The target is an addiction module antitoxin from Bacillota.

Target sequence: MFEIIATEQFEKDIKFYKRKKKFTNIDDDIDAIIEELEEGNLIGDELKGLELPSNEHSFKVRVANSNTNVGKSNGYRLIYYVVKDDLTIFLLTVYYKKEQEDITVREIVGLIEKYCMD

Starting binder sequence: MKKSRLSRVRERTEYAILQYKAIKLLRKYGMMTPEAAELLRKEFRSIADERDLEAAIEFFKRFEEAARKDVGEAEEILEELKKRQ

In silico complex, binder last:
């Protein structure tokens, strides 16, 4: 059973898409992902090259955008970070692929350092 | 409309952060077993979900403060010993 934390960056991303892009359904589009994560299902593709300890992992999961009617391939990317020994998942950031093609290792590591370390 | 799962995550975020920091700090210094950590998470998750989220937040606020003081005191003792060398 994982505890889920929405980081400040993730919340800023949500607000941006709701307010500036008018994607009012984003919470609903993300809810299915939250359900899977709460059940302990670490969905998506594990991100490589982060040099994390063995109990820590980060994933990218593809999310459909029901506001623009695009499927997972062209929808949002949700980045999350798992600390297995602490049964905790941090929602690091979410971006819409048509607005941002990808995210760098340095950006992900920076978010982990800012929000998920002591 | 019912609240989304994400909305419930938002409501619990302060509690979840406090719990994570306190348990991780104590485990890092060997002051809490994995079994004790799991019991603590289970007991307070039930309270946060079903009865009194504000009480759970206040508990972990005080718990995290106490854990941080204990670690801080140990670090001060270690630094004092280094100066004596």
């Amino acid at each position: 059973m994982f505890e889920i934390i929405a980081t400040e960056q993730f919340e800023k991303d949500i607000k941006f898409y709701k307010r500036k892009k008018k994607f009012t359904n984003i919470d609903d589009d993300i809810d299915a992902i939250i359900e899977e994560l709460e059940e302990g299902n670490l969905i998506g593709d594990e991100l490589k090259g982060l040099e994390l300890p063995s109990n820590e992992h980060s994933f990218k999961v593809r999310v459909a955008n029901s506001n623009t009617n695009v499927g997972k391939s062209n929808g949002y990317r949700l980045i999350y970070y798992v600390v297995k020994d602490d049964l905790t998942i941090f929602l690091l950031t979410v971006y819409y692929k048509k607005e941002q093609e990808d995210i760098t290792v340095r950006e992900i590591v920076g978010l982990i350092e800012k929000y998920c370390m002591d | 409309m019912k609240k989304s799962r994400l909305s419930r995550v938002r409501e619990r975020t302060e509690y979840a952060i406090l719990q994570y920091k306190a348990i991780k700090l104590l485990r890092k210094y060997g002051m809490m077993t994995p079994e004790a950590a799991e019991l603590l998470r289970k007991e307070f998750r039930s309270i946060a979900d079903e009865r009194d989220l504000e009480a759970a937040i206040e508990f972990f606020k005080r718990f995290e403060e106490a854990a941080r003081k204990d670690v801080g005191e140990a670090e001060e003792i270690l630094e004092e010993l280094k100066k004596r060398q």

All structures and binding outcomes here are computed predictions about the interface, not measurements.

## Variant 1

What is the call on binder swap p.Arg27Asn: keep, cut, or indifferent?

Cut; predicted binding worsens. In the binder's first helix, Arg27 forms a salt bridge with target Asp86 and rests against target Asp85, hydrogen bonding to its backbone. The shorter, neutral asparagine only grazes Asp86, and binder Arg41 loses its hydrogen bond to that residue's backbone. Reach and positive charge probably both help at this acidic patch. The starting design remains the baseline.

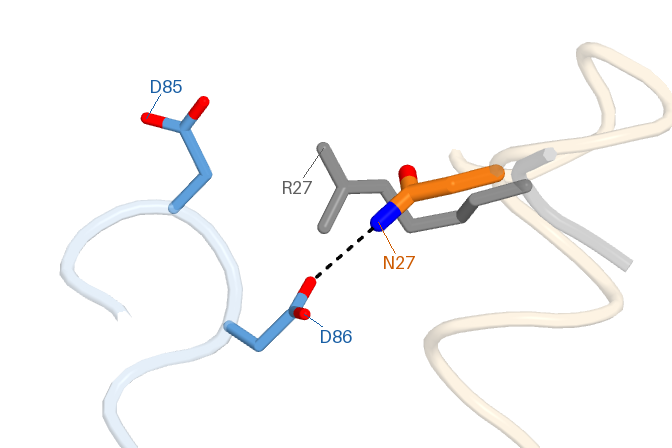
Binder swap p.Arg27Asn beside target Asp85 and Asp86, with the old side chain gray, the new one orange and target residues blue. In every panel, a dashed line is a polar contact in that particular model; the discussion ignores those that don't recur across predictions.

## Variant 2

Does predicted binding get worse or better with p.Ser4Thr?

Most likely neither. Ser4, in a binder loop, brushes target Asp31, whereas threonine settles against target Asp27. Meanwhile, binder Leu6 loses its contact with target Ile30 and its backbone hydrogen bond to Asp31. The gain and losses may offset each other, and the baseline stays.

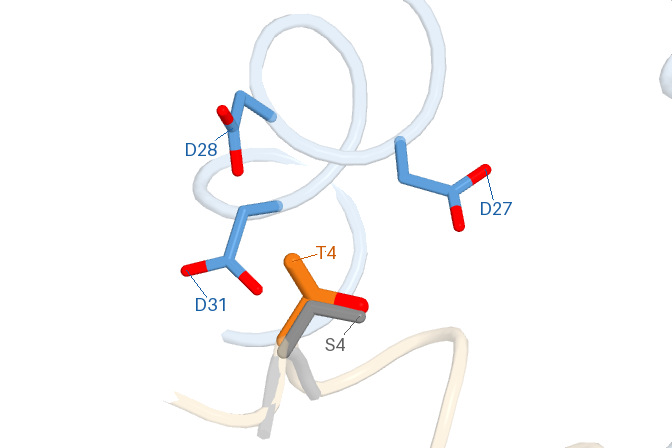
Binder swap p.Ser4Thr with target Asp27, Asp28 and Asp31.

## Variant 3

What is the binding consequence of p.Tyr20Arg?

Decline, and a large one is predicted. Tyr20, in the binder's first helix, lies against target Asp86, Thr88 and Phe90 and hydrogen bonds to the backbone of target Cys116. With arginine, the binder cannot be placed reliably, so its new contacts are unknown. A flexible, charged chain seems a poor substitute for the aromatic ring, and tyrosine stays.

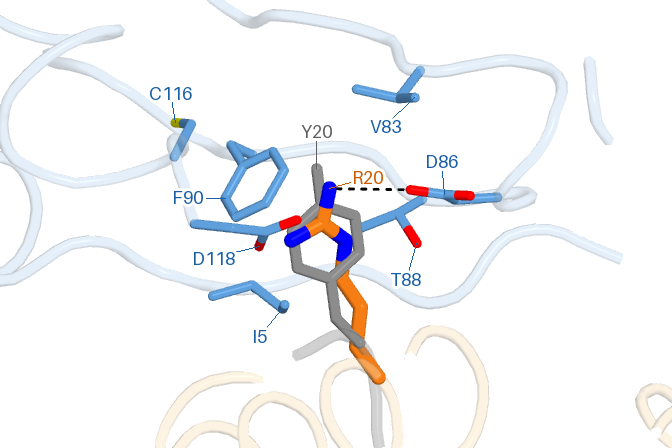
Binder swap p.Tyr20Arg with target Asp86, Thr88, Phe90 and Cys116.

## Variant 4

Keep, cut, or indifferent: which fits p.Lys24Gln?

Keep; predicted binding improves greatly. Lys24, in the binder's first helix, forms a salt bridge with target Asp86, which glutamine only skims in this model. Elsewhere, binder Thr13 gains a hydrogen bond to the backbone of target Ala6, binder Ile23 meets Asp86, and binder Arg41 trades its packing and salt bridge with Asp86 for contact with target Leu87. Binder Arg27 loses its hydrogen bond to the backbone of target Asp85.

The neutral side chain may let the binder settle in a way that outweighs the lost charge pairs. This variant becomes the baseline.

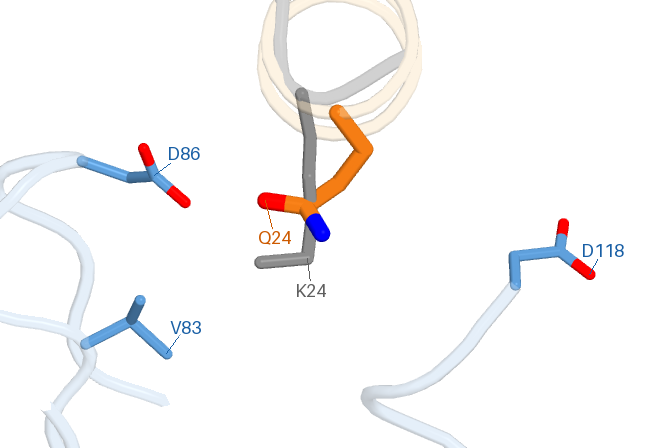
Binder swap p.Lys24Gln with target Val83, Asp86 and Asp118.

## Variant 5

Is binding expected to get worse or better with p.Tyr20Thr?

Much worse, most likely. In the baseline, binder Tyr20 touches target Val83 as well as Asp86, Thr88 and Phe90, and still bonds to the backbone of target Cys116. The threonine variant yields no dependable bound structure. Threonine retains a hydroxyl, but presumably lacks the ring's reach and broad surface. The swap is dropped.

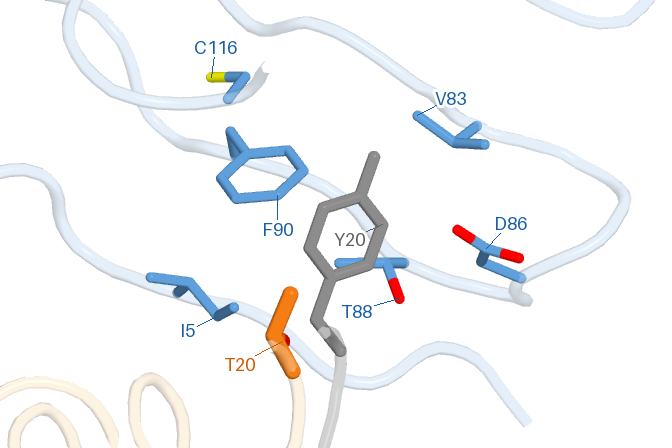
Binder swap p.Tyr20Thr with target Val83, Thr88, Phe90 and Cys116.

## Variant 6

What verdict describes the effect of p.Ile23Leu on binding?

Improvement, according to the prediction. At this position in the binder's first helix, both side chains lean on target Asp86, while binder Arg12 loses its salt bridge with target Glu3. These contacts do not explain the gain, although leucine's greater preference for helices may contribute. Leu23 joins Gln24 in the baseline.

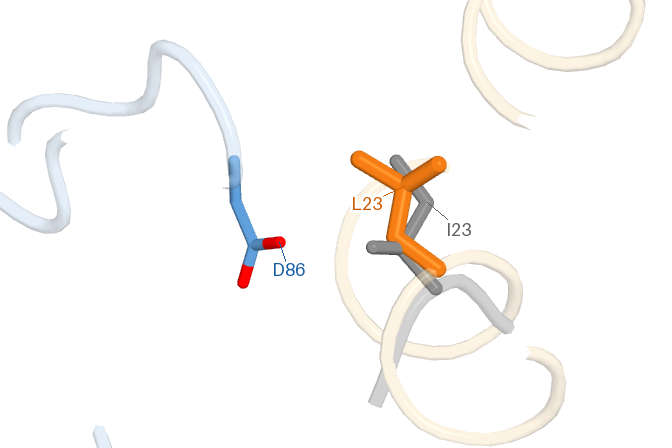
Binder swap p.Ile23Leu with target Asp86.

## Variant 7

What is the call on p.Leu6Ile: keep, cut, or indifferent?

Cut; predicted binding worsens sharply. Leu6, early in the binder's first helix, sits against target Phe10 and Asp27. Isoleucine preserves the Asp27 contact and the backbone hydrogen bond to target Asp31, but meets target Ile34 instead of Phe10. Since both side chains are hydrophobic and equal in size, shape is the likely cause: branching nearer the backbone may keep isoleucine from the aromatic ring.

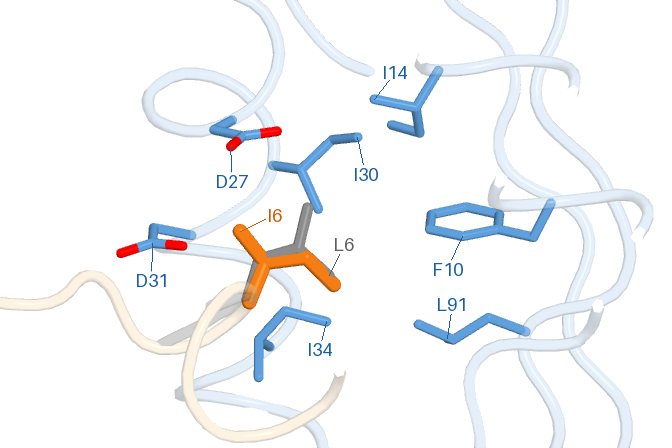
Binder swap p.Leu6Ile with target Phe10, Asp27, Asp31 and Ile34.

## Variant 8

Does modelled binding get worse or better with p.Arg41Trp?

Far worse, most likely. Arg41 extends from the binder's second helix to lie against target Leu87, whereas tryptophan finds no lasting partner. Binder Tyr20 also loses target Val83, and binder Gln24 loses a hydrogen bond that it makes to target Asp86 in the current baseline. The rigid ring probably cannot follow arginine's slender path and unsettles nearby contacts. Arginine stays.

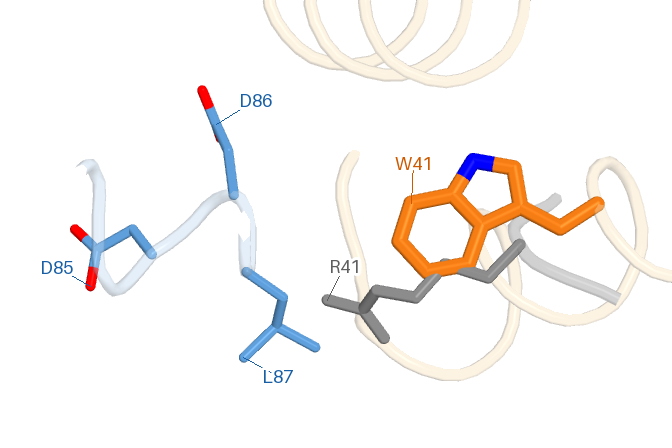
Binder swap p.Arg41Trp with target Asp85, Asp86 and Leu87.

## Variant 9

What does p.Met32Tyr mean for predicted binding?

Improvement. Met32, in a binder loop, makes only glancing contact with target Asp86. Tyrosine hydrogen bonds both to Asp86 and to the backbone of target Asp85. Methionine's side chain has no hydrogen bond donor, so a hydroxyl at the end of a ring plausibly suits this oxygen-rich patch better. Tyr32 is carried into the baseline.

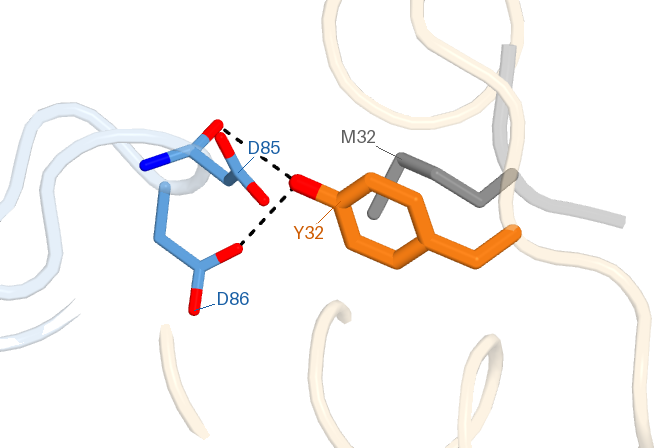
Binder swap p.Met32Tyr with target Asp85 and Asp86.

## Variant 10

Keep, cut, or indifferent: where does p.Arg5Lys fall?

Indifferent; predicted binding is flat. At the start of the binder's first helix, Arg5 lies along target Asp31, Ile34 and Glu35 and forms salt bridges with target Glu35 and Glu38. Lysine retains the backbone hydrogen bond to Asp31 and the packing against Ile34 and Glu35, but loses the rest. The salt bridges may therefore add little, as is common where water competes for charges. The baseline retains arginine.

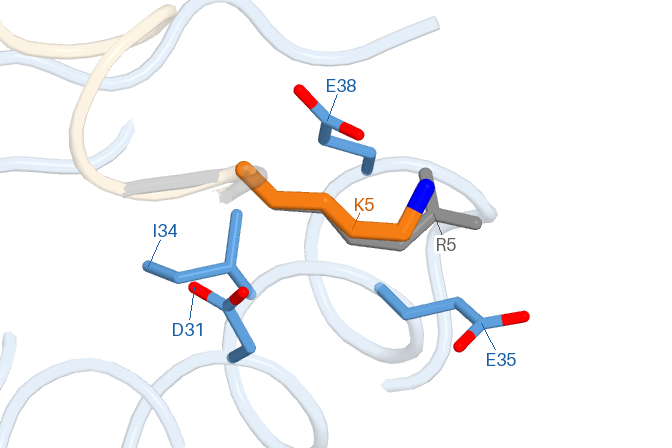
Binder swap p.Arg5Lys with target Asp31, Ile34, Glu35 and Glu38.

## Variant 11

Is binding predicted to get worse or better with p.Ser4Asp?

Most likely neither. Binder Ser4 scarcely meets target Asp31, while aspartate brings a negative charge close to target Asp27, Asp28 and Asp31. That suggests repulsion, yet no clear penalty appears, perhaps because the loop can move or water screens the charges. The baseline is unchanged.

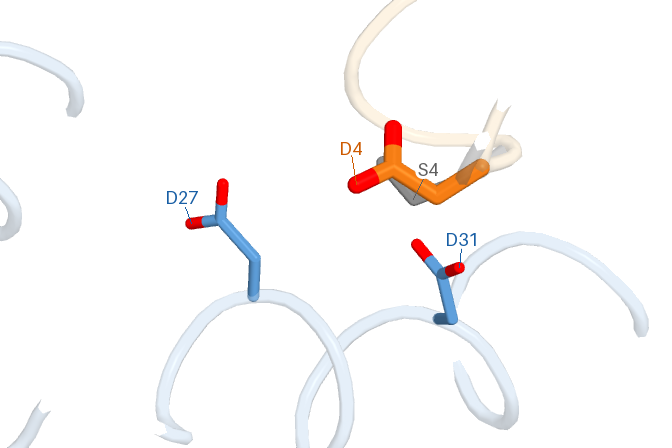
Binder swap p.Ser4Asp with target Asp27 and Asp31.

## Variant 12

What is the binding consequence of p.Ser4Thr on the present baseline?

None, by the prediction. Where binder Ser4 grazes target Asp31, threonine lightly touches target Asp27, Asp28 and Asp31. Binder Leu6 again loses its backbone hydrogen bond to Asp31 without evident cost, which suggests that this bond is dispensable. Serine stays.

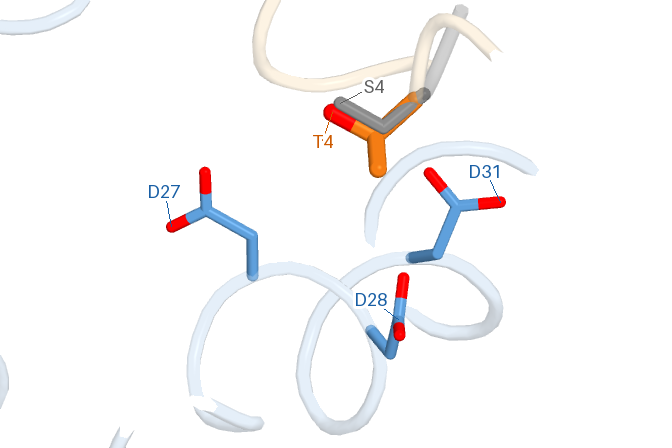
Binder swap p.Ser4Thr with target Asp27, Asp28 and Asp31.

## Variant 13

What is the verdict on p.Leu6Lys: keep, cut, or indifferent?

Cut; predicted binding worsens greatly. Binder Leu6 nestles against target Phe10 and Asp27, but with lysine the binder's placement becomes uncertain. Although target Asp27 and Asp31 might seem to invite a positive charge, this result and the isoleucine variant together suggest that the site needs a hydrophobic group shaped to meet Phe10.

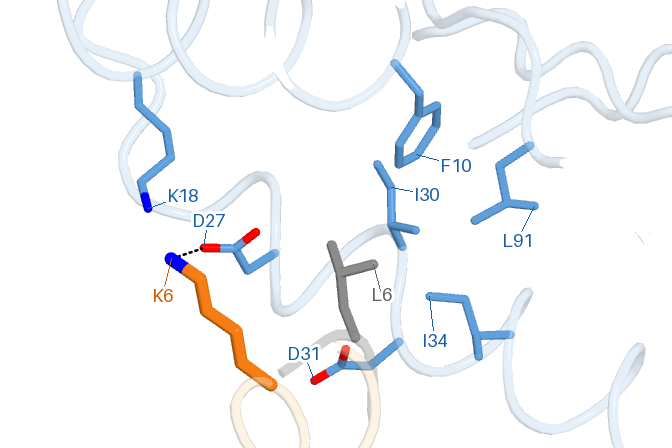
Binder swap p.Leu6Lys with target Phe10, Lys18, Asp27 and Asp31.

## Variant 14

Does computed binding get worse or better with p.Tyr20Ile?

Much worse, most likely. Of binder Tyr20's target partners, isoleucine retains only Thr88, giving up Val83, Asp86, Phe90 and the Cys116 backbone. Binder Gln24 and Tyr32 also lose their hydrogen bonds to Asp86, and a new contact between binder Ala16 and target Glu3 does not compensate. Hydrophobicity alone appears insufficient here, and the baseline stands.

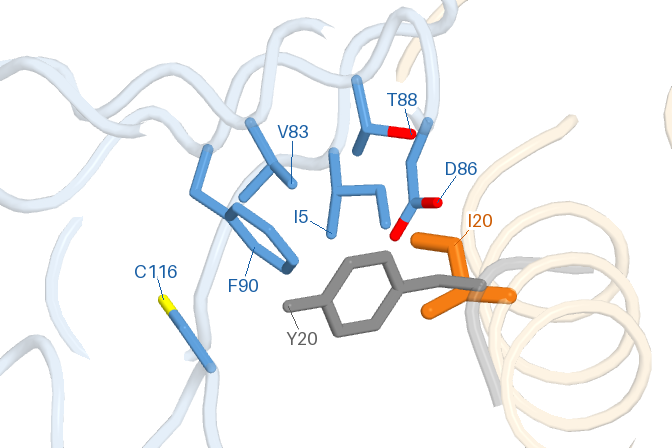
Binder swap p.Tyr20Ile with target Val83, Asp86, Thr88 and Phe90.

## Variant 15

What verdict sums up the predicted binding effect of p.Tyr20Val?

Decline. Valine preserves only binder Tyr20's contact with target Phe90. Binder Arg12 and Ala16 pick up target Glu3, but binder Thr13, Ile17 and Gln24 lose their interactions with target Ala6, Ile5 and Asp86, respectively. The missing ring and its distant hydroxyl are again the likely cause. The penalty is milder than for the other swaps here, a difference the contacts do not clearly explain. Tyrosine stays.

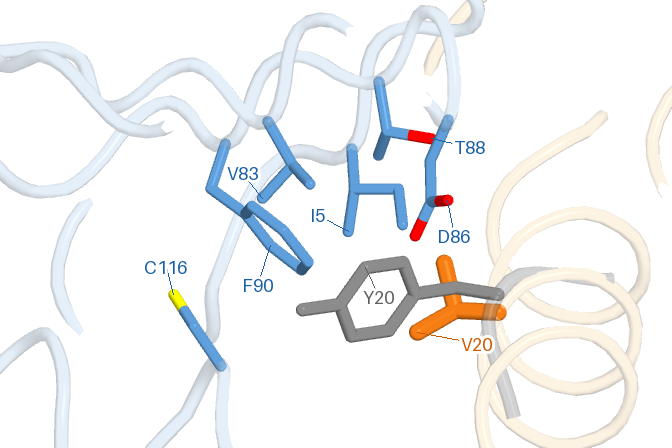
Binder swap p.Tyr20Val with target Ile5, Asp86, Phe90 and Cys116.

## Variant 16

Keep, cut, or indifferent: which applies to p.Leu23Ile?

Cut; predicted binding worsens. Binder Leu23 rests on target Asp86, while the restored isoleucine hardly reaches it. Binder Tyr32 also loses its hydrogen bonds to Asp86 and the backbone of target Asp85. Leucine may help position that tyrosine, though this cannot be its whole contribution, since it is also favored with methionine at position 32.

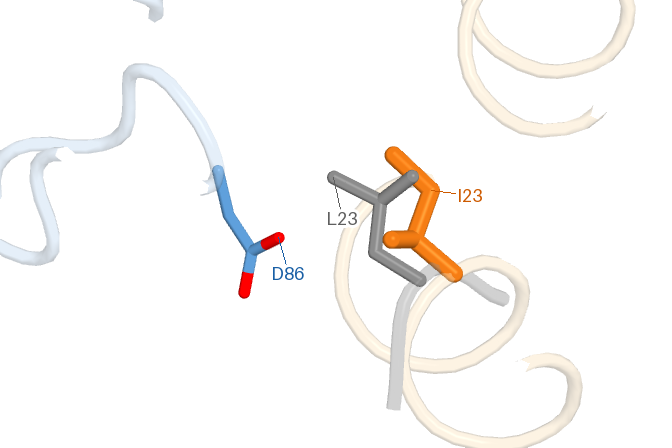
Binder swap p.Leu23Ile with target Asp86.

## Variant 17

Is binding expected to get worse or better with p.Ala16Tyr?

Most likely neither. Ala16, in the binder's first helix, touches target Ile5. Tyrosine preserves that contact and extends to target Glu3, which also gains a hydrogen bond from binder Gln19. There seems to be room for a large side chain, but the added contacts bring no clear predicted benefit. Alanine stays.

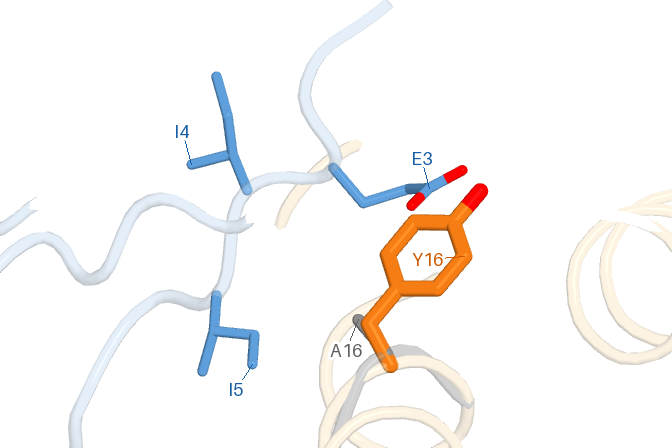
Binder swap p.Ala16Tyr with target Glu3, Ile4 and Ile5.

## What the predictions favor

The best design overall is p.Ile23Leu/p.Lys24Gln/p.Met32Tyr. Its interface is confidently modelled, and it is predicted to bind far better than the starting design.

Final binder sequence: MKKSRLSRVRERTEYAILQYKALQLLRKYGMYTPEAAELLRKEFRSIADERDLEAAIEFFKRFEEAARKDVGEAEEILEELKKRQ

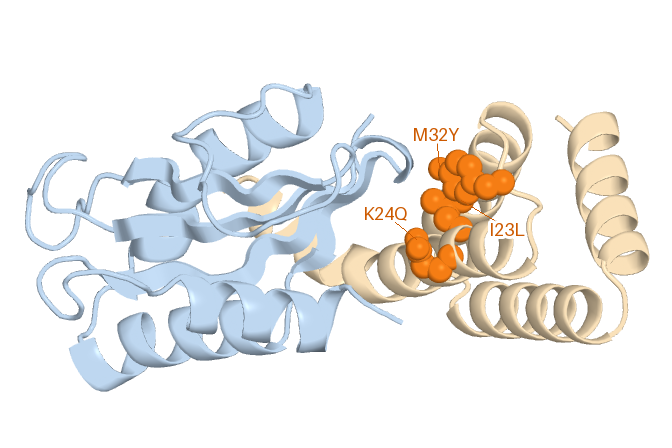
The final complex, with the target pale blue, the binder pale orange and the side chains changed by p.Ile23Leu/p.Lys24Gln/p.Met32Tyr as orange spheres.

The predictions favor a binder whose first helix carries two closely fitted side chains. Leucine at position 6 meets target Phe10, and tyrosine at 20 spans target Val83, Asp86, Thr88 and Phe90 while bonding to the Cys116 backbone. Between them, binder Val9, Thr13, Ala16 and Ile17 follow the target strand from Ile4 to Ala6, though only position 16 is tested.

Around target Asp85, Asp86 and Leu87, the preferred binder residues are leucine at 23 for packing, neutral glutamine at 24 and tyrosine at 32 for hydrogen bonds, and long arginines at 27 for a salt bridge and at 41 for packing. Binder positions 4, 5 and 16 tolerate the swaps tried without gaining from them.

The predictions argue against replacing binder Tyr20, putting isoleucine at 6 or 23, shortening Arg27 to asparagine, or placing tryptophan at 41. They also discourage choosing positive charge simply because the target is acidic nearby: at binder positions 6, 20 and 24, a well-fitted neutral side chain is predicted to bind better.